Fitting a minibinder to a charged face of a Haladaptatus DUF5666 protein

This site poses a problem of mixed chemistry. Its strands are crowded with arginines and acidic side chains, while the neighbouring loops offer some proline, aliphatic and aromatic surface. Polar groups give up water when a partner covers them, and a binder has to repay that cost. The target is a DUF5666 domain-containing protein from Haladaptatus, possibly a single domain of it, and the binder is a helical miniprotein of 84 residues.

Target sequence: MTLVQTLGDVELGERIRMTVDGDSTIEGEATPVDYDPEERLRVEIDGEEDSRVRRDVRADRKNGDWTTPKVRRYTPNQGDWAVRGVVTDVRIEER

Starting binder: MRLSPAEQARYARLFRAYFARHPERFERLARRITGEPTAEDRASLRRLLTAPSSNPRTRRNRREAIFYYLSRLGILEPLLRAVA

Backbone model:
């Protein structure tokens, strides 16, 4: 099962645990905000200390191939999403 | 709250018509969900509320996510009455 397939199967409110860049861990409650198996994936992850700071995971499909999912962080001062690392593993925790 | 796939498809059609008539209310909704929505957030929300999906599992997950947000914000029932 690919990283995209796992992230695409996430249901609202499930907790996920991700390894980023092979060495750091991000964990939190997931909100699937966009998934089209032919075009794009976007899942928002809560758990930032500052509620105005947001994190998501984004991947895109081009010419039949998915990009590697990347963790992004949004801050109000930057006004845009910035890539913070590459997802190397993802697990959905059971409830 | 969970809705059947048929119910979710009906609401997607109703939301499409509603927000075509009331684009300012779409912006108000986006701000209530995210606070300071990016252009990408607006595109994602519009697709979640209004776009058809060819994949039943993806359609279910996308619509369930947005209805969960609306319910947590306390605006789901007022919005459903407004689009009915």
């Amino acid at each position: 099962m690919t990283l995209v397939q796992t992230l695409g199967d996430v249901e609202l409110g499930e907790r996920i645990r991700m390894t980023v860049d092979g060495d750091s861990t991000i964990e939190g409650e997931a909100t699937p905000v966009d998934y089209d198996p032919e075009e794009r994936l976007r899942v928002e992850i809560d758990g930032e200390e500052d509620s105005r700071v947001r994190r998501d995971v984004r991947a895109d499909r081009k010419n039949g191939d998915w990009t590697t999912p990347k963790v992004r962080r949004y801050t109000p001062n930057q006004g845009d999403w910035a890539v913070r690392g590459v997802v190397t593993d993802v697990r959905i925790e059971e409830r | 709250m969970r809705l059947s796939p048929a119910e979710q498809a009906r609401y997607a059609r109703l939301f499409r018509a509603y927000f075509a008539r009331h684009p300012e209310r779409f912006e108000r909704l986006a701000r209530r969900i995210t606070g300071e929505p990016t252009a990408e957030d607006r595109a994602s929300l519009r697709r979640l509320l209004t776009a058809p999906s060819s994949n039943p599992r993806t359609r279910r997950n996308r619509r369930e996510a947005i209805f969960y947000y609306l319910s947590r914000l306390g605006i789901l029932e007022p919005l459903l009455r407004a689009v009915a």

Every structure and effect here is computed, and none has been confirmed by experiment. A script chooses the replacements, and each step is made on, and compared with, the current lead. At first that is the starting binder, which has no reliable predicted placement on the target.

Incorporating E40Y, in the binder's third helix, is predicted to reduce affinity. An aromatic ring takes the place of a carboxylate, but neither version docks convincingly, so no contact can explain the difference. The starting binder stays.

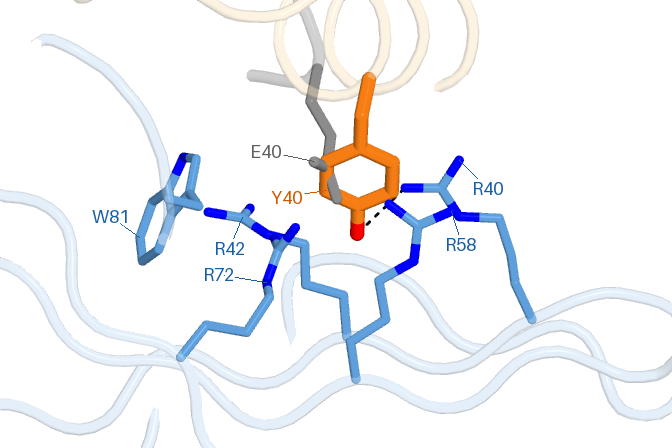
E40Y near target Arg40, Arg42, Arg58, Arg72 and Trp81, with the old side chain gray, the new one orange and target residues blue. Dashes in these pictures mark polar contacts in a single prediction; the text goes by what most predictions agree on, which may be fewer bonds.

Predicted engagement of the target by the E40W variant wanes. The larger ring also leaves the placement uncertain and is dropped. Both aromatics remove a negative charge, which might matter against so many arginines.

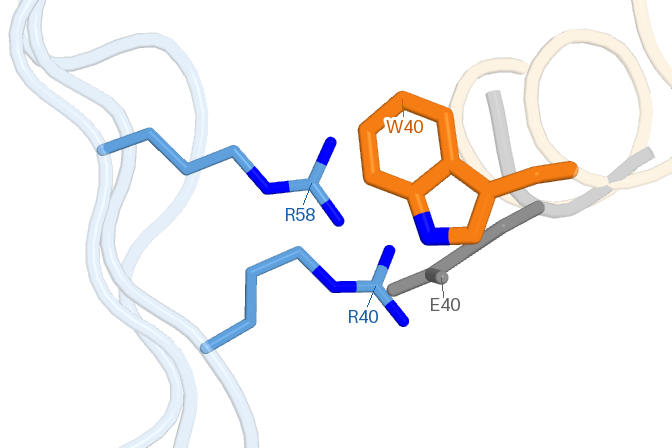
E40W near target Arg40 and Arg58, with the old binder laid onto the new pose.

Versus the current lead, R47Q is expected to bind worse. This third-helix replacement keeps a polar side chain but gives up arginine's charge and reach. With the docking still unresolved, the cause is unclear, and Arg47 stays.

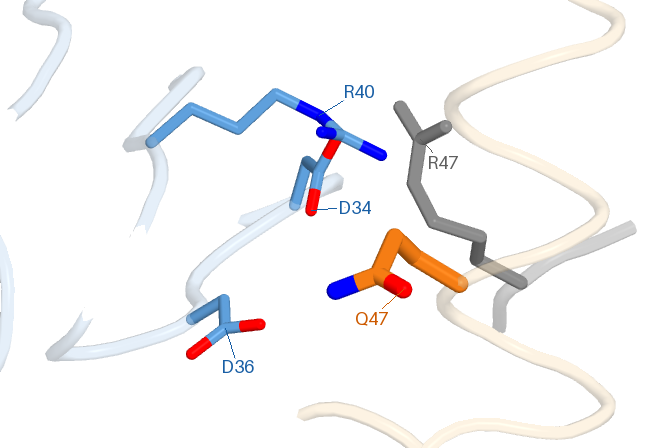
R47Q with target Asp34, Asp36 and Arg40.

Here is what S44F does to this binder: it raises predicted affinity. A definite pose emerges, with the new ring on the third helix resting against target Pro32 and Asp34. Serine has little surface to bury, whereas phenylalanine can cover a proline ring, and I infer that this gives the binder a foothold. S44F becomes the current lead.

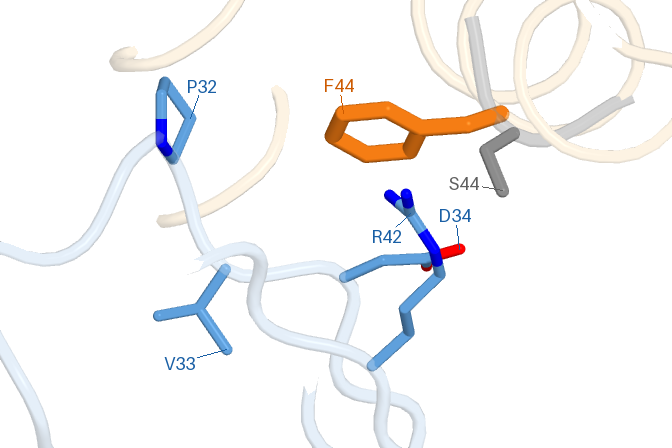
S44F with target Pro32, Val33, Asp34 and Arg42.

Against the current lead, the T34F/P52R variant wins on predicted affinity by a wide margin. In the second helix, binder Thr34 had no consistent partner, but Phe34 lies against target Arg54, a favorable kind of pairing between ring and cation. Binder position 52, in a loop, makes no lasting contact as either proline or arginine. Meanwhile binder Glu36 gains a salt bridge to target Arg52, a backbone hydrogen bond to Arg54 and a hydrogen bond to Tyr74, while binder Arg57 leaves target Tyr35. Phe34 has the visible contact, but removing a proline could also reshape the loop, so the credit cannot be divided. Both replacements are carried forward.

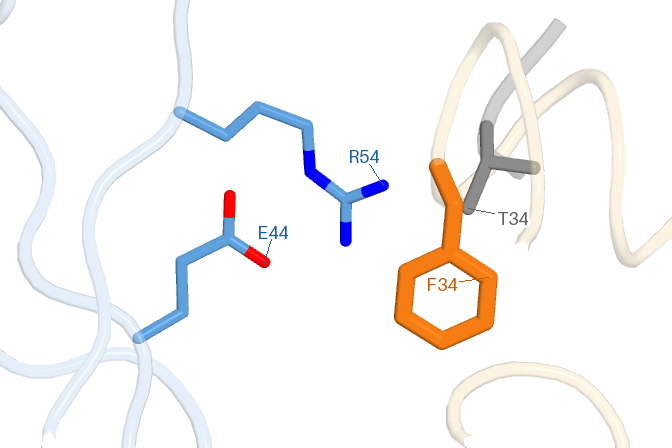
T34F with target Glu44 and Arg54.

Incorporating F44N/Y69N is expected to reduce affinity sharply. In the current lead, binder Phe44 covers target Pro32, Val33 and Asp34, and Tyr69, on the fourth helix, also touches Pro32. With small amides in place of both rings, the binder no longer docks reliably. Lost nonpolar cover is the likely cause, though the share of each ring is unknown. The pair is discarded.

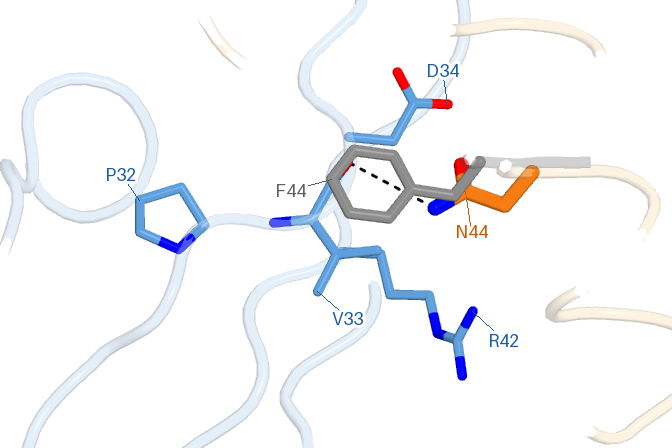
F44N with target Pro32, Val33, Asp34 and Arg42.

Modelled engagement by the A65K variant falls steeply. Binder Ala65, on the fourth helix, sits against target Pro32, and with lysine there the pose becomes uncertain. A long, charged side chain probably suits this close, nonpolar contact poorly. Alanine stays.

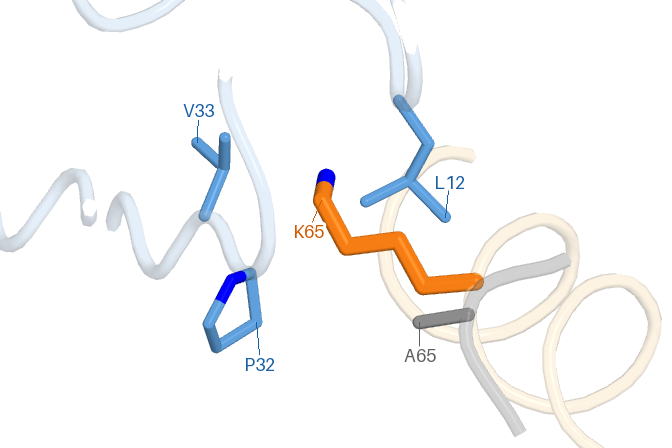
A65K with target Leu12, Pro32 and Val33.

Versus the current lead, E36D/A65M is predicted to bind worse. In the binder's loop, the shorter Asp36 keeps the hydrogen bonds to target Arg54 and Tyr74 but loses the salt bridge to Arg52 and the contact with Pro76. Met65 reaches beyond Pro32 to target Leu12 and Val33, yet binder Tyr68 and Tyr69 come off Pro32, and binder Thr38 loses its hydrogen bond to Trp81. Either shortened reach or crowding could be responsible, and neither replacement is kept.

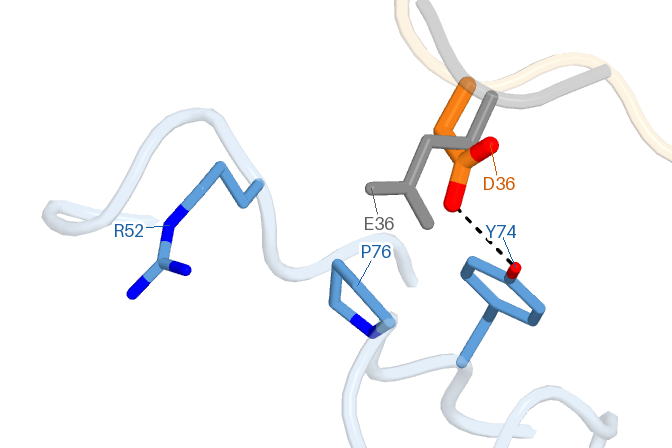
E36D with target Arg52, Tyr74 and Pro76.

As for E40L, it greatly lowers predicted affinity. Binder Glu40 now forms salt bridges with target Arg58 and Arg72, and leucine trades these for a simple contact with Arg42. Binder Phe34 and Glu36 also let go of target Arg54, and Glu36 loses Arg52. Together with the two aromatics tried here, this suggests that the position needs its negative charge. Glu40 remains.

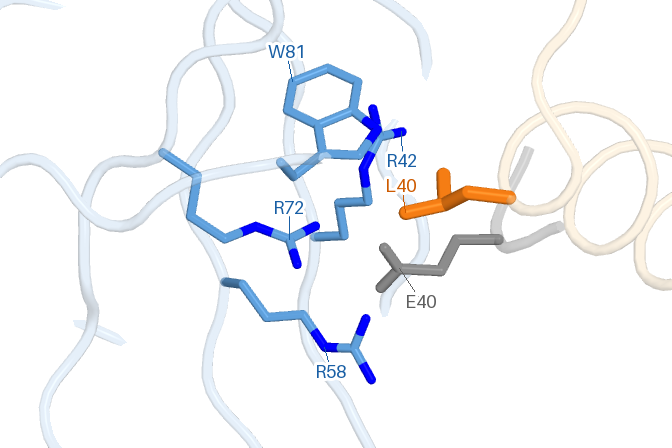
E40L with target Arg42, Arg58, Arg72 and Trp81.

Against the current lead, the D41E/F44L variant loses heavily on predicted affinity. Binder Asp41, on the third helix, pairs with target Arg42 and Arg54 while lying close to the like charge of Glu44. Lengthening it while exchanging Phe44 for leucine leaves no dependable pose. The carboxylate may be misplaced, the ring may be missed, or both, and the variant is set aside.

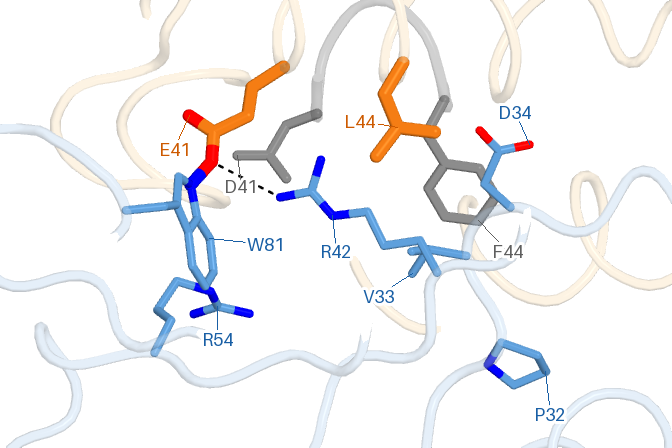
D41E/F44L with target Pro32, Val33, Asp34, Arg42, Arg54 and Trp81.

Incorporating F44L/E64A is predicted to reduce affinity greatly. Binder Leu44 still touches target Val33 and Asp34 but misses Pro32, while position 64, on the fourth helix, only grazes target Leu12 before and after. Binder Glu40 gains a salt bridge to Arg42, but the hydrogen bonds from binder Glu36 to Arg54 and Thr38 to Trp81 disappear. I suspect the leucine, which features in two poor variants, although it is never tested alone. The lead is unchanged.

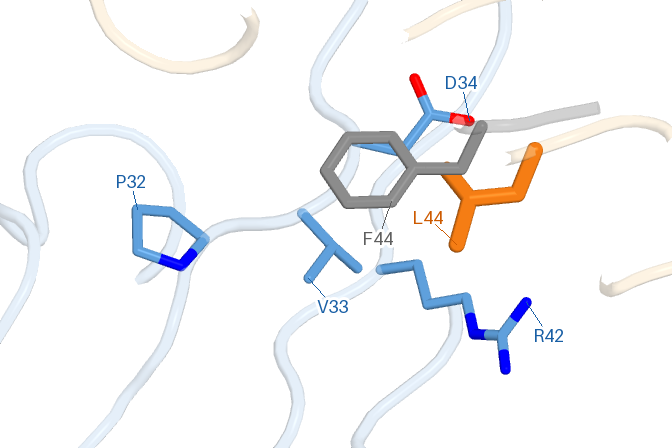
F44L with target Pro32, Val33, Asp34 and Arg42.

Computed engagement by the A65V variant drops markedly. Valine touches target Leu12 instead of Pro32, and farther away binder Glu36 loses its links to Arg52 and Arg54. Size alone is an incomplete explanation, since the methionine variant suffered less. Valine branches right beside the backbone, which suits a helix poorly and may shift the whole binder. Ala65 is retained.

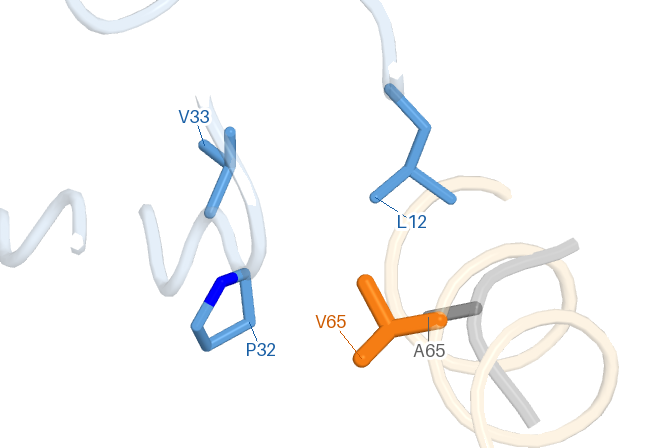
A65V with target Leu12, Pro32 and Val33.

Versus the current lead, Y68R is expected to bind far worse. Binder Tyr68, on the fourth helix, spans target Leu12 and Pro32, and with arginine the model finds no secure placement. A flexible cation is presumably a poor substitute for a ring over these hydrocarbon side chains, and it is rejected.

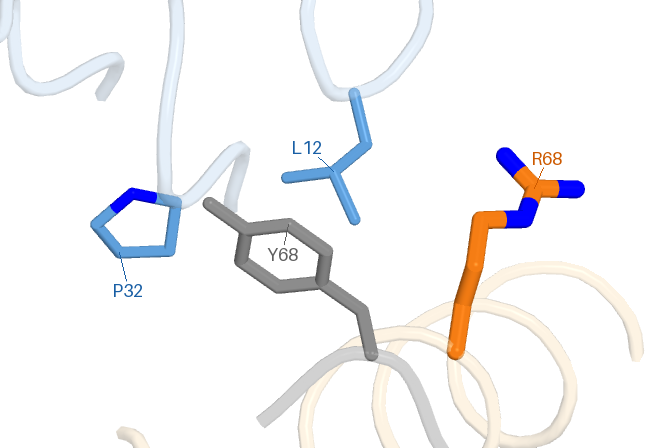
Y68R with target Leu12 and Pro32.

The effect of R62Y is to raise predicted affinity. Binder Arg62, on the fourth helix, sat close to target Arg40, positive against positive. Tyrosine removes that pairing, leans on target Asp34 and hydrogen bonds to both Asp34 and Arg40, as suits a hydroxyl that can donate and accept. Binder Ser53 gains a hydrogen bond to target Asp36 and Asn55 meets Pro37, though Phe44 slips off Val33. Relieved repulsion and new bonding may both contribute. This variant becomes the current lead.

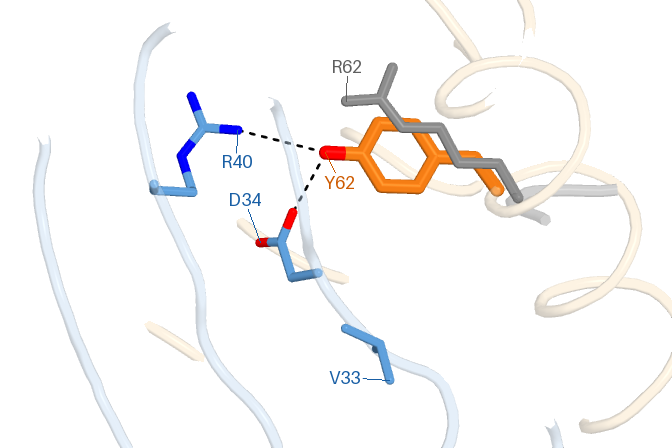
R62Y with target Val33, Asp34 and Arg40.

Against the current lead, the F44W variant loses on predicted affinity. Tryptophan keeps target Pro32 and Asp34 and adds Val33, while binder Arg57 and Arg60 form salt bridges with target Glu11. However, binder Glu64 comes near that same acid, and Ser53 loses its bond to target Asp36. The contacts do not clearly explain the result, though the larger ring may nudge the binder out of register. Phe44 stays.

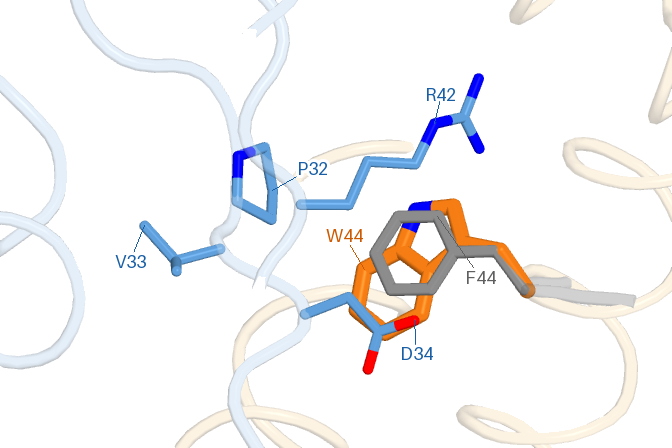
F44W with target Pro32, Val33, Asp34 and Arg42.

Incorporating Y68E is expected to reduce affinity. Glutamate still touches target Leu12 but gives up Pro32, and binder Phe44 regains Val33. Since charges of either sign fare worse here, the tyrosine's broad ring is probably what counts, and it is kept.

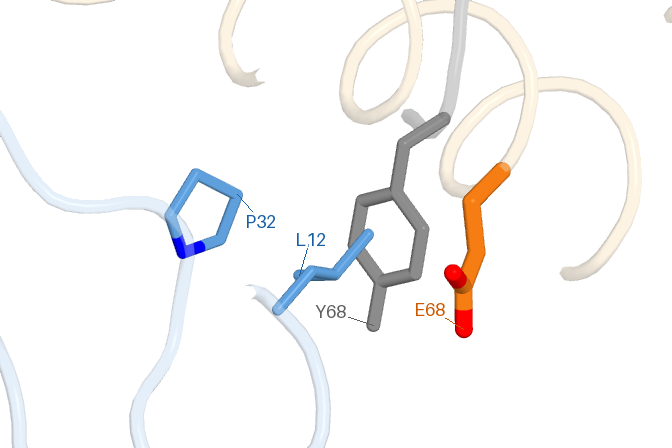
Y68E with target Leu12 and Pro32.

Predicted engagement by the Y62F variant weakens. The ring still rests on target Asp34, but without the hydroxyl the hydrogen bonds to Asp34 and Arg40 vanish, as does the one from binder Ser53 to target Asp36. Phenylalanine also avoids the repulsion that arginine faced, so the hydroxyl appears to contribute in its own right. Tyr62 is retained.

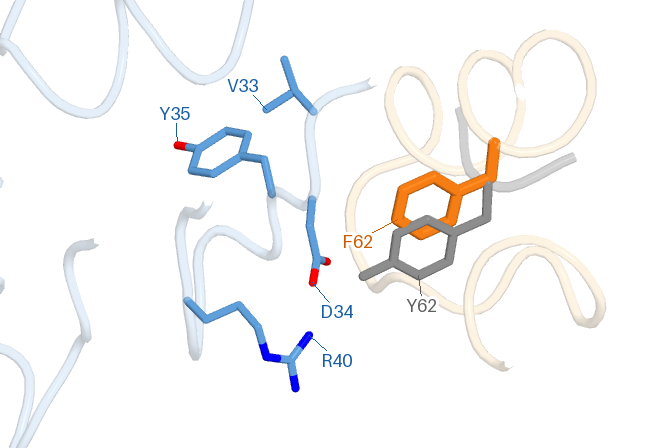
Y62F with target Val33, Asp34, Tyr35 and Arg40.

The best design overall carries T34F/S44F/P52R/R62Y. It has a confidently modelled interface and is predicted to bind far better than the start.

Final binder: MRLSPAEQARYARLFRAYFARHPERFERLARRIFGEPTAEDRAFLRRLLTARSSNPRTRRNYREAIFYYLSRLGILEPLLRAVA

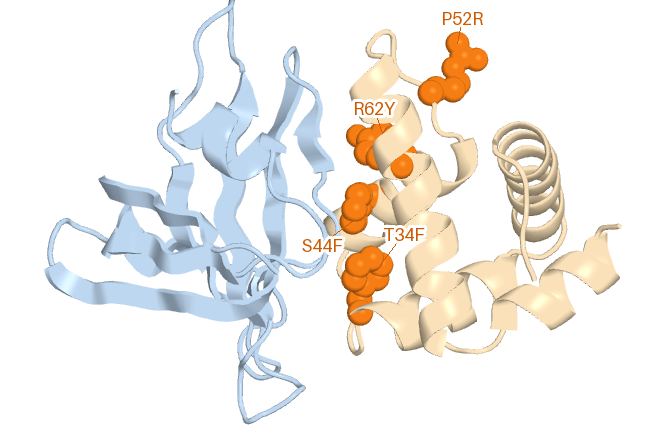
The whole final complex, with the target pale blue, the binder pale orange and the side chains that differ from the start as orange spheres.

The predictions favor a binder that covers target Pro32 and Leu12 closely. That means phenylalanine at binder position 44, a small alanine at 65 and tyrosine at 68, with Tyr69 alongside. They disfavor charge at 65 or 68, valine at 65, and variants with either a smaller or a bulkier residue at 44.

Over the charged strands, the predictions favor matched partners. Binder Glu40 meets target Arg58 and Arg72 and should not be traded for a hydrophobic residue. Binder Asp41 meets Arg42 and Arg54, and Glu36 bonds to Arg54 and Tyr74, though neither acid was changed alone. Binder Phe34 lies against target Arg54, with its benefit shown only together with P52R. Beside target Asp34 and Arg40, the model prefers binder Arg47, which forms a salt bridge with Asp34, and a tyrosine at 62, where both a positive charge and a ring without its hydroxyl are best avoided.